Q: The target is a CENP-V/GFA domain-containing protein from Myxococcota.

Target sequence: MTTSLSGSCHCGNLSLELHIPAGVVPAARACQCSFCRGRRARWTSVPAGEVVLAVADSAALSRYRFGTRTADFLVCARCGGAIAVACELEGSLYAVVNVDCIAALRDRELDTAPSSFDGEDVDARLMRRQRSWTPARWRPR

Starting binder sequence: GEEEERRADRVIDAFVAFLSEQMGFELTPETLRRLERIKEEYKRTGDFEKFMRNLAEIGEEAQ

Backbone model:
Amino acid sequence: MTTSLSGSCHCGNLSLELHIPAGVVPAARACQCSFCRGRRARWTSVPAGEVVLAVADSAALSRYRFGTRTADFLVCARCGGAIAVACELEGSLYAVVNVDCIAALRDRELDTAPSSFDGEDVDARLMRRQRSWTPARWRPR
Amino acid sequence: GEEEERRADRVIDAFVAFLSEQMGFELTPETLRRLERIKEEYKRTGDFEKFMRNLAEIGEEAQ
Repeated sequence: MTTSLSGSCHCGNLSLELHIPAGVVPAARACQCSFCRGRRARWTSVPAGEVVLAVADSAALSRYRFGTRTADFLVCARCGGAIAVACELEGSLYAVVNVDCIAALRDRELDTAPSSFDGEDVDARLMRRQRSWTPARWRPR
Repeated sequence: GEEEERRADRVIDAFVAFLSEQMGFELTPETLRRLERIKEEYKRTGDFEKFMRNLAEIGEEAQ
């Protein structure tokens, strides 16, 4: 059995459905900035789950490749809401999801996973995403 | 204006959180000043594409 949680950017143009296996609790990646500000976005992923991404008006979807040139920052140009960062690896799509976009999670305390990036090159980063990010797909039109 | 500021704040919050949480990026005072300049330019011009390009440059430098 799975639990499905819905989320969207502020105006609804970009949306997602996060499918979580029974007994799995989403964890957020923690950093000092998120805790220090209290309003910073938190990014979560469920490696055993799936996220379905959707866009109503594709003209207002902004996709920007950041960092490693492999991750697309998915932002609504109308409202500035970022729902996910997506990365395609070997023909499969993976994503981290913005907790603020999911009403059921937005105000929950989520377990924080420790983060270590010491010695991580680009290949190690991509392998980490494949293992730790959420399998993703775009909803067909 | 106020709408541009809200949009920029949402994007910057998500962007900084991603760089910190997923790439180990350290947010320096210089980077904060740069983000403020990028935000102020967007507020004046309304040019969301340029705003995003300027943010992407920070992301490229973060590696």

A: All structures and outcomes here come from computation, not from experiment.

Q: The first step changes binder methionine 52 to proline and arginine 53 to valine. Both rest against target Tyr64, and Met52 also against Val75. Is this tolerated without loss of affinity?

A: No, predicted affinity falls sharply. The variant cannot be placed on the target with confidence. Proline probably disturbs the binder's third helix, though the valine may contribute.

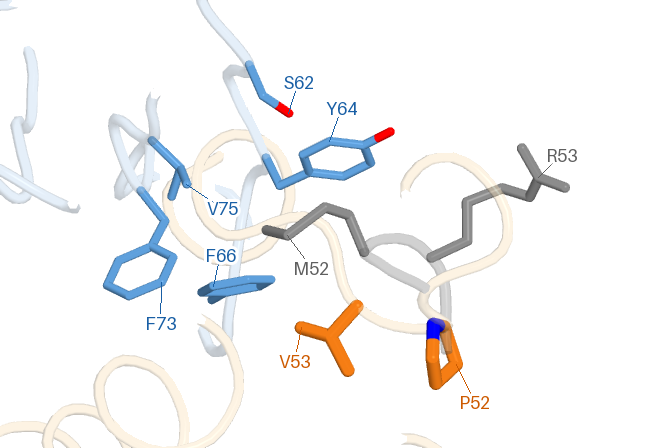
Methionine 52 to proline and arginine 53 to valine, overlaid on the earlier pose near target Tyr64 and Val75, with old side chains gray, new ones orange and target residues blue. Dashes in these pictures mark polar contacts in a single prediction; the text counts only contacts that most of the models share.

Q: Next come arginine 7 to asparagine and phenylalanine 18 to glutamine, in the first helix. Arg7 hydrogen-bonds to the target's Arg78 backbone, and Phe18 sits among target Trp43, Val85, Val96 and Trp133. Is association disrupted?

A: Yes, severely in the prediction. Asn7 keeps its bond, but Gln18 loses target Val96 and Trp133, and nearby hydrogen bonds disappear. A polar amide probably suits this hydrophobic pocket poorly.

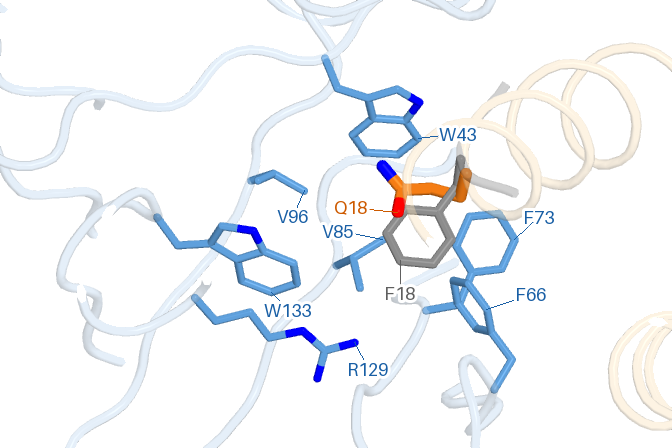
Phenylalanine 18 to glutamine among target Trp43, Val85, Val96 and Trp133.

Q: What about alanine 14 to valine, glutamate 21 to aspartate and glutamine 22 to phenylalanine? Ala14 and Glu21 hydrogen-bond to target Trp43, and Gln22 to Arg128 and Trp133. Does this variant bind less well than the baseline?

A: Yes, it is predicted to bind far less well. Val14 keeps its bond, Asp21 shifts to other partners, and Phe22 meets target Arg29, Trp43 and Val96 without hydrogen bonding. Losing the polar links at 21 and 22 is a plausible cause.

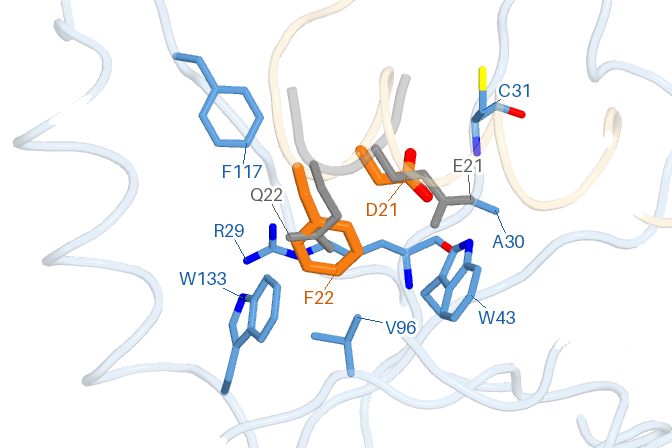
Glutamate 21 to aspartate and glutamine 22 to phenylalanine near target Arg29, Trp43 and Trp133.

Q: Arg10 contacts target His10, Cys79 and Gly80, while Gln63, at the binder's tail, bonds to the target's Gly67 backbone. Are arginine 10 to asparagine and glutamine 63 to serine tolerated?

A: Yes, with predicted affinity about unchanged. Both new residues only graze the target, suggesting that the original contacts add little. The baseline stays.

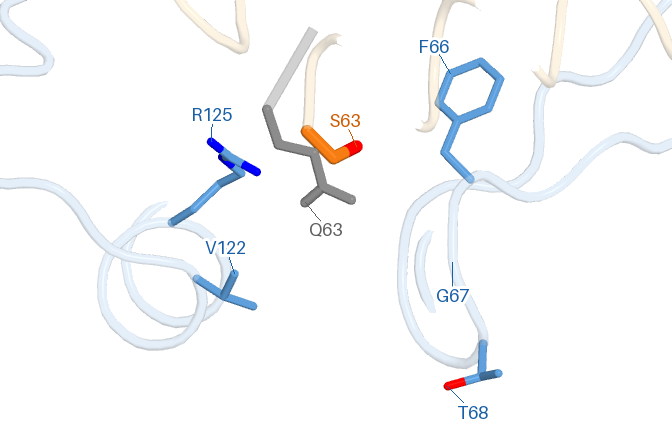
Glutamine 63 to serine near target Gly67 and Arg125.

Q: Now take arginine 7 to glutamine, arginine 53 to tyrosine and glutamine 63 to arginine. The old residues contact target Arg78 through Gly80, Tyr64 and Gly67, respectively. Does this disrupt association?

A: No, modelled association is essentially unaffected, and the substitutions are not kept. Gln7 preserves the bond to target Arg78, while Tyr53 and Arg63 make only faint contact. These positions seem permissive.

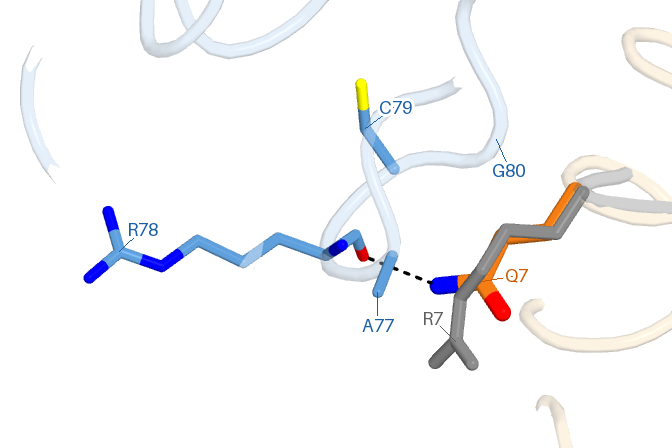
Arginine 7 to glutamine beside target Arg78, Cys79 and Gly80.

Q: In the third helix, Phe48 lies against target Val75 and Ala77, and the Glu49 backbone bonds to target Tyr64. With phenylalanine 48 to isoleucine and glutamate 49 to arginine, is binding weaker?

A: Yes, much weaker by prediction. Both replacements hardly reach the target. Isoleucine may be too short for this patch, and arginine adds positive charge against an arginine-rich partner, but their effects cannot be separated.

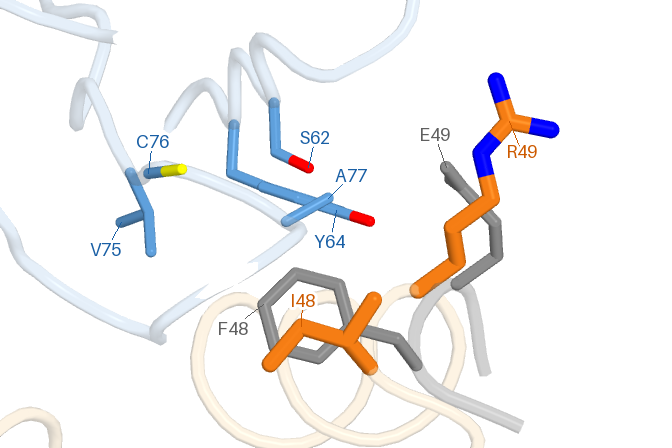
Phenylalanine 48 to isoleucine and glutamate 49 to arginine near target Tyr64, Val75 and Ala77.

Q: Are phenylalanine 18 to isoleucine, leucine 27 to isoleucine and glycine 59 to alanine tolerated? Phe18 occupies the Trp43 pocket, Leu27 has no lasting contact, and Gly59 brushes target Gly67.

A: No, predicted affinity is lost. Ala59 gains target Phe66 and Ile27 stays clear, but Ile18 misses target Val96 and Trp133. Hydrophobicity alone seems insufficient for the pocket.

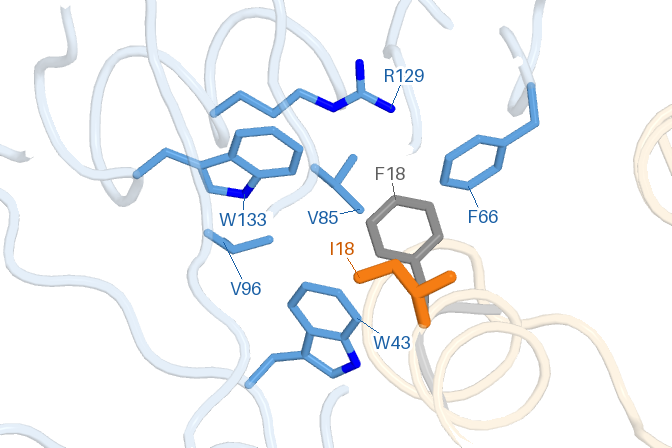
Phenylalanine 18 to isoleucine among target Trp43, Val96 and Trp133.

Q: Asp13 skims target Arg39 and Ala41, and Val16 has no stable partner. Do aspartate 13 to serine and valine 16 to alanine disrupt association?

A: No, computed association is about the same. Ser13 meets target Arg39 and Ala16 meets Phe35, apparently peripheral contacts of little value. The baseline stays.

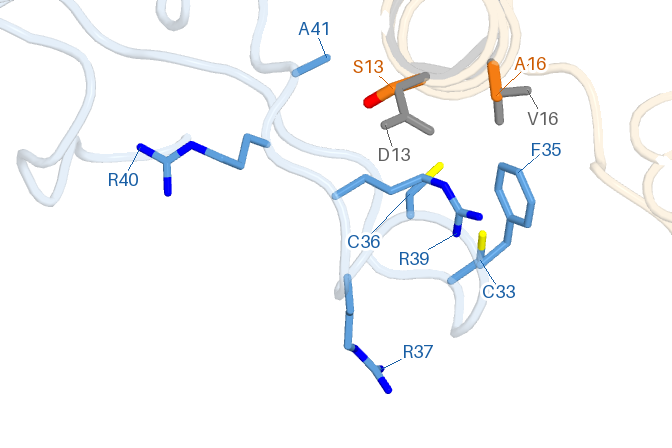
Aspartate 13 to serine and valine 16 to alanine near target Phe35 and Arg39.

Q: What of phenylalanine 18 to aspartate and glutamate 21 to arginine? Phe18 fills the pocket, and Glu21 touches target Arg29 and Cys31 while bonding to the Trp43 backbone. Does the variant bind less well?

A: Yes, weaker binding is expected. Asp18 retains only target Trp43, and Arg21 reaches Val96 but loses the backbone bond. A charge in the hydrophobic pocket is probably costly, as may be an arginine beside target Arg29.

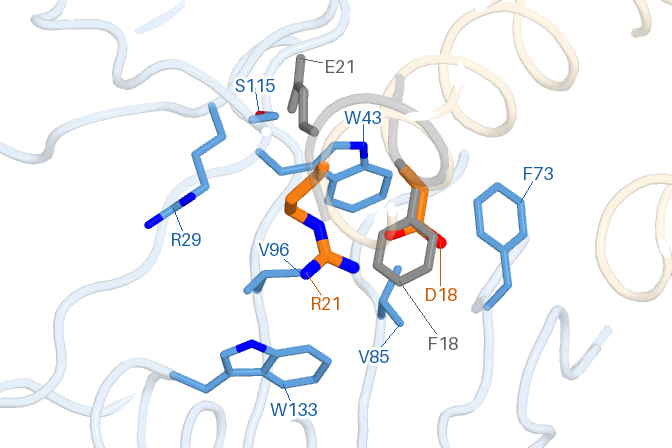
Phenylalanine 18 to aspartate and glutamate 21 to arginine near target Arg29, Trp43 and Val96.

Q: The next step is glutamate 21 to glutamine and glutamine 22 to glutamate. The old residues bond to the target's Trp43 backbone and to its Arg128 and Trp133, respectively. Is the swap tolerated?

A: Yes, and predicted affinity even improves. Gln21 keeps the backbone bond, while Glu22 holds Trp133 and forms salt bridges with target Arg29 and Arg128. The negative charge seems better placed between these arginines. Both substitutions enter the baseline.

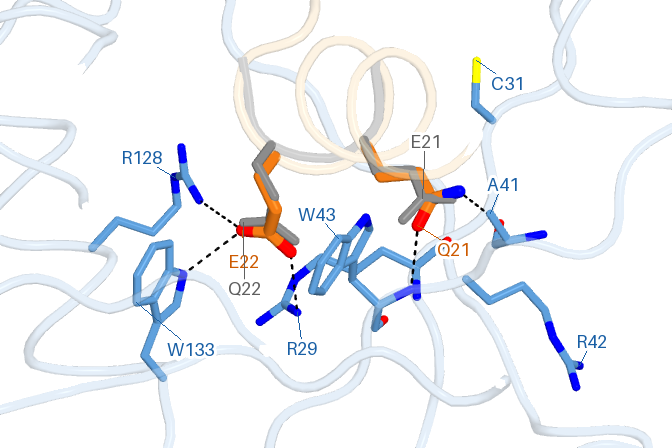
Glutamate 21 to glutamine and glutamine 22 to glutamate near target Arg29, Trp43, Arg128 and Trp133.

Q: Phe48 rests on target Val75 and Ala77, and Glu60 grazes the target loop around Gly67. Do phenylalanine 48 to aspartate and glutamate 60 to aspartate disrupt association?

A: Yes, in the model they do. Asp60 gains a bond to the Gly67 backbone, but Asp48 scarcely touches the target, and binder residues 49, 52 and 53 lose contacts. Removing the ring probably loosens this stretch of helix.

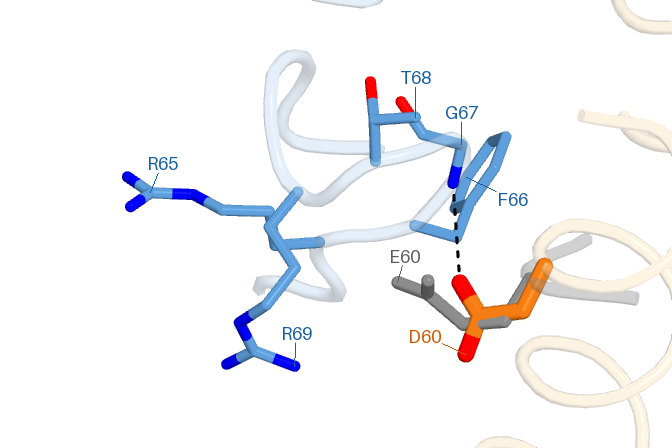
Glutamate 60 to aspartate beside target Gly67 and Arg69.

Q: Now glutamate 60 to aspartate comes with arginine 7 to lysine and phenylalanine 18 to tyrosine. Glu60 grazes that loop, Arg7 bonds to target Arg78, and Phe18 fills the pocket. Is binding weaker?

A: No, it is predicted to be stronger. Lys7 bonds to the target's Ala77 backbone, Tyr18 keeps most pocket contacts, and Asp60 bonds to target Gly67 and forms a salt bridge with Arg69. That bridge may help, though no substitution is isolated. All three are carried forward.

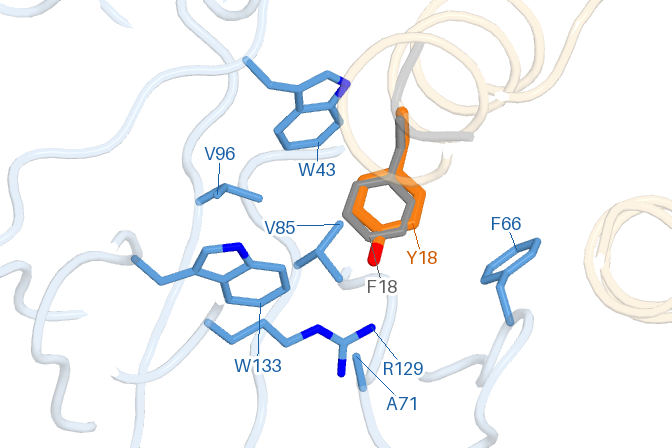
Phenylalanine 18 to tyrosine among target Trp43, Val96, Arg129 and Trp133.

Q: Are valine 16 to alanine, tyrosine 18 to phenylalanine and leucine 27 to isoleucine tolerated? In this baseline, Val16 brushes target Arg40, Tyr18 is in the pocket, and Leu27 touches target Cys33 and Phe35.

A: Yes, expected affinity is about level, so the baseline stays. Ala16 makes no lasting contact, Ile27 keeps leucine's partners, and Phe18 fills the pocket. The ring apparently matters more than the hydroxyl.

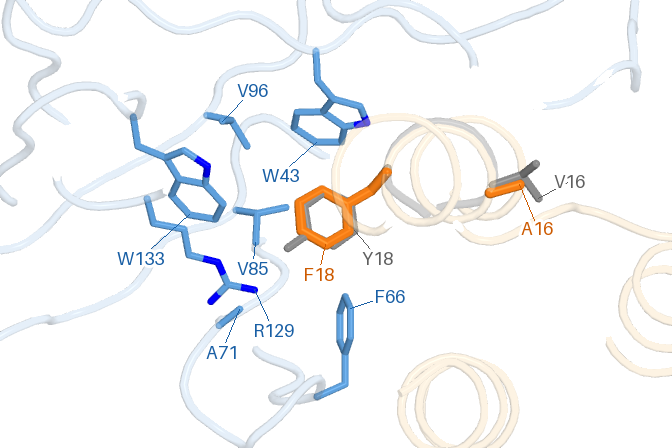
Tyrosine 18 to phenylalanine near target Trp43, Phe66 and Trp133, in the variant that also has valine 16 to alanine.

Q: Next are aspartate 13 to serine, serine 20 to alanine and methionine 23 to glutamate. Asp13 skims target Arg40 and Ala41, Ser20 bonds to the backbone of target Gln32 and Cys33, and Met23 grazes target Phe117 and Arg125. Is association disrupted?

A: No, the prediction is that association is promoted. Ser13 and Ala20 touch only lightly, but Glu23 forms salt bridges with target Arg125 and Arg129. This charge pairing plausibly outweighs the lost serine bonds. All three join the baseline.

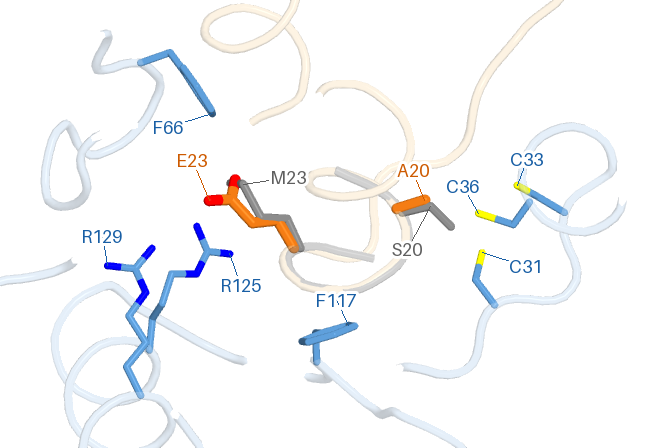
Serine 20 to alanine and methionine 23 to glutamate near target Cys33, Arg125 and Arg129.

Q: Consider phenylalanine 15 to tyrosine, alanine 20 to glycine and glutamate 49 to tryptophan. Phe15 lies against target Phe66 and Phe73, while Ala20 skims the region of target Cys31 and Glu49 skims Tyr64. Does this variant bind less well?

A: Yes, modelled binding is weaker. Tyr15 keeps its partners and Trp49 adds contact with target Ser62, Tyr64 and Ala77, but binder Tyr18 and Leu19 lose target Phe66. Gly20, still marginal at the interface, may destabilize the helix, or the added hydroxyl may fit poorly.

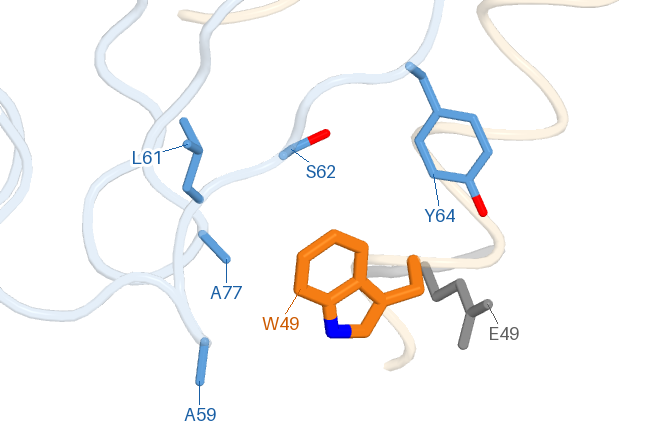
Glutamate 49 to tryptophan near target Ser62, Tyr64 and Ala77.

Q: Are glutamate 49 to alanine and aspartate 60 to glutamate tolerated? Glu49 hardly touches target Tyr64, whereas Asp60 engages target Phe66, Gly67 and Arg69.

A: No, predicted affinity drops. The Ala49 backbone bonds to Tyr64, but Glu60 loses both the hydrogen bond and the salt bridge. The shorter acid seems to fit this loop better, although removing the charge at 49 may also matter.

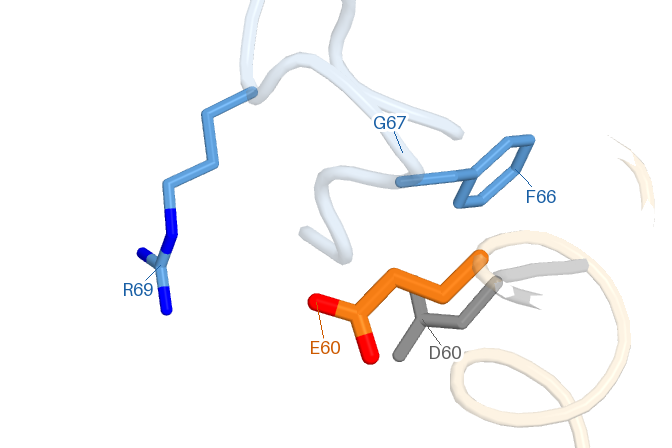
Aspartate 60 to glutamate beside target Phe66, Gly67 and Arg69.

Q: Lys7 bonds to the backbone of target Ala77 and Arg78, and the pocket's Tyr18 now also bonds to target Arg129. Do lysine 7 to arginine and tyrosine 18 to methionine disrupt association?

A: Yes, strongly in the prediction. Arg7 keeps the Arg78 bond, but Met18 loses target Val96, Trp133 and Arg129, and binder Asp60 loses its salt bridge. A flexible chain probably cannot replace the ring.

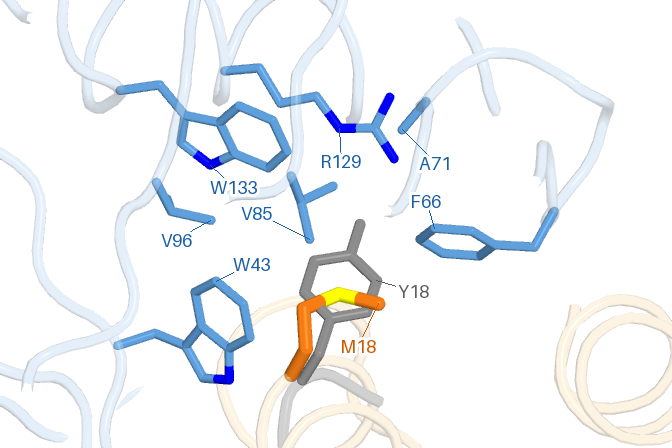
Tyrosine 18 to methionine among target Val96, Arg129 and Trp133.

Q: Phe15 touches target Phe66 and Phe73, and Arg53 now just brushes target Tyr64. With phenylalanine 15 to isoleucine and arginine 53 to glutamine, is binding weaker?

A: Yes, it is predicted to be weaker. Ile15 keeps both partners and Gln53 rests on Tyr64, so their contacts do not explain the loss. Binder Glu23 does lose its bridge to target Arg125, perhaps through a shift in the helix.

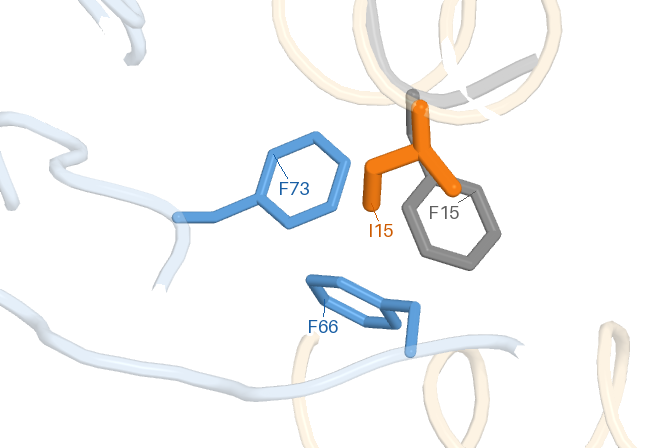
Phenylalanine 15 to isoleucine against target Phe66 and Phe73.

Q: Are glutamate 22 to leucine and glutamate 49 to aspartate tolerated? Glu22 links target Arg29, Arg128 and Trp133, while Glu49 grazes target Tyr64.

A: No, predicted affinity falls steeply. Asp49 hydrogen-bonds to Tyr64, but Leu22 has no stable contact. Leucine cannot supply glutamate's salt bridges, which likely explains much of the loss.

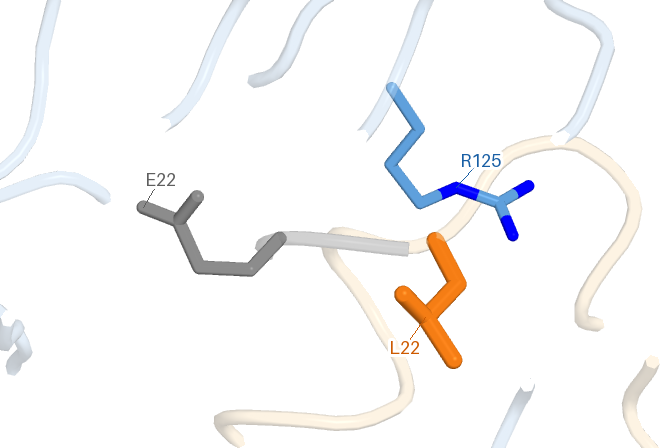
Glutamate 22 to leucine near target Arg125, with the old binder overlaid on the new pose.

Q: Which design is best overall?

A: The baseline completed by the step that introduces Glu23. It carries Lys7, Ser13, Tyr18, Ala20, Gln21, Glu22, Glu23 and Asp60, and is predicted to bind far better than the start, with a confidently modelled interface.

Final binder sequence: GEEEERKADRVISAFVAYLAQEEGFELTPETLRRLERIKEEYKRTGDFEKFMRNLAEIGDEAQ

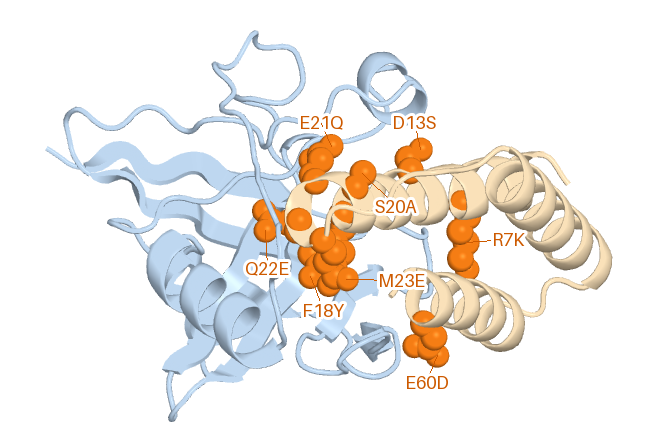
The final complex, with the target pale blue, the binder pale orange and side chains that differ from the start as orange spheres.

Q: What does this target want from a binder?

A: The predictions favor an aromatic ring at binder position 18, either tyrosine or phenylalanine, in the pocket of target Trp43, Val85, Val96 and Trp133. Around it they favor acids that reach target arginines: Glu22 for Arg29 and Arg128, Glu23 for Arg125 and Arg129, and the shorter Asp60 for Arg69. Binder Gln21 supplies hydrogen bonds to the target backbone.

Binder Phe15, Phe48 and Met52 cover the hydrophobic surface around target Tyr64, Phe66, Phe73, Val75 and Ala77, and appear worth keeping. Binder positions 10, 13, 16 and 63 look more forgiving.

The predictions argue against non-aromatic residues at 18, hydrophobic ones at 22, smaller ones at 48, and proline or glycine substitutions within the helices. Because every step combines substitutions, each of these preferences remains an inference.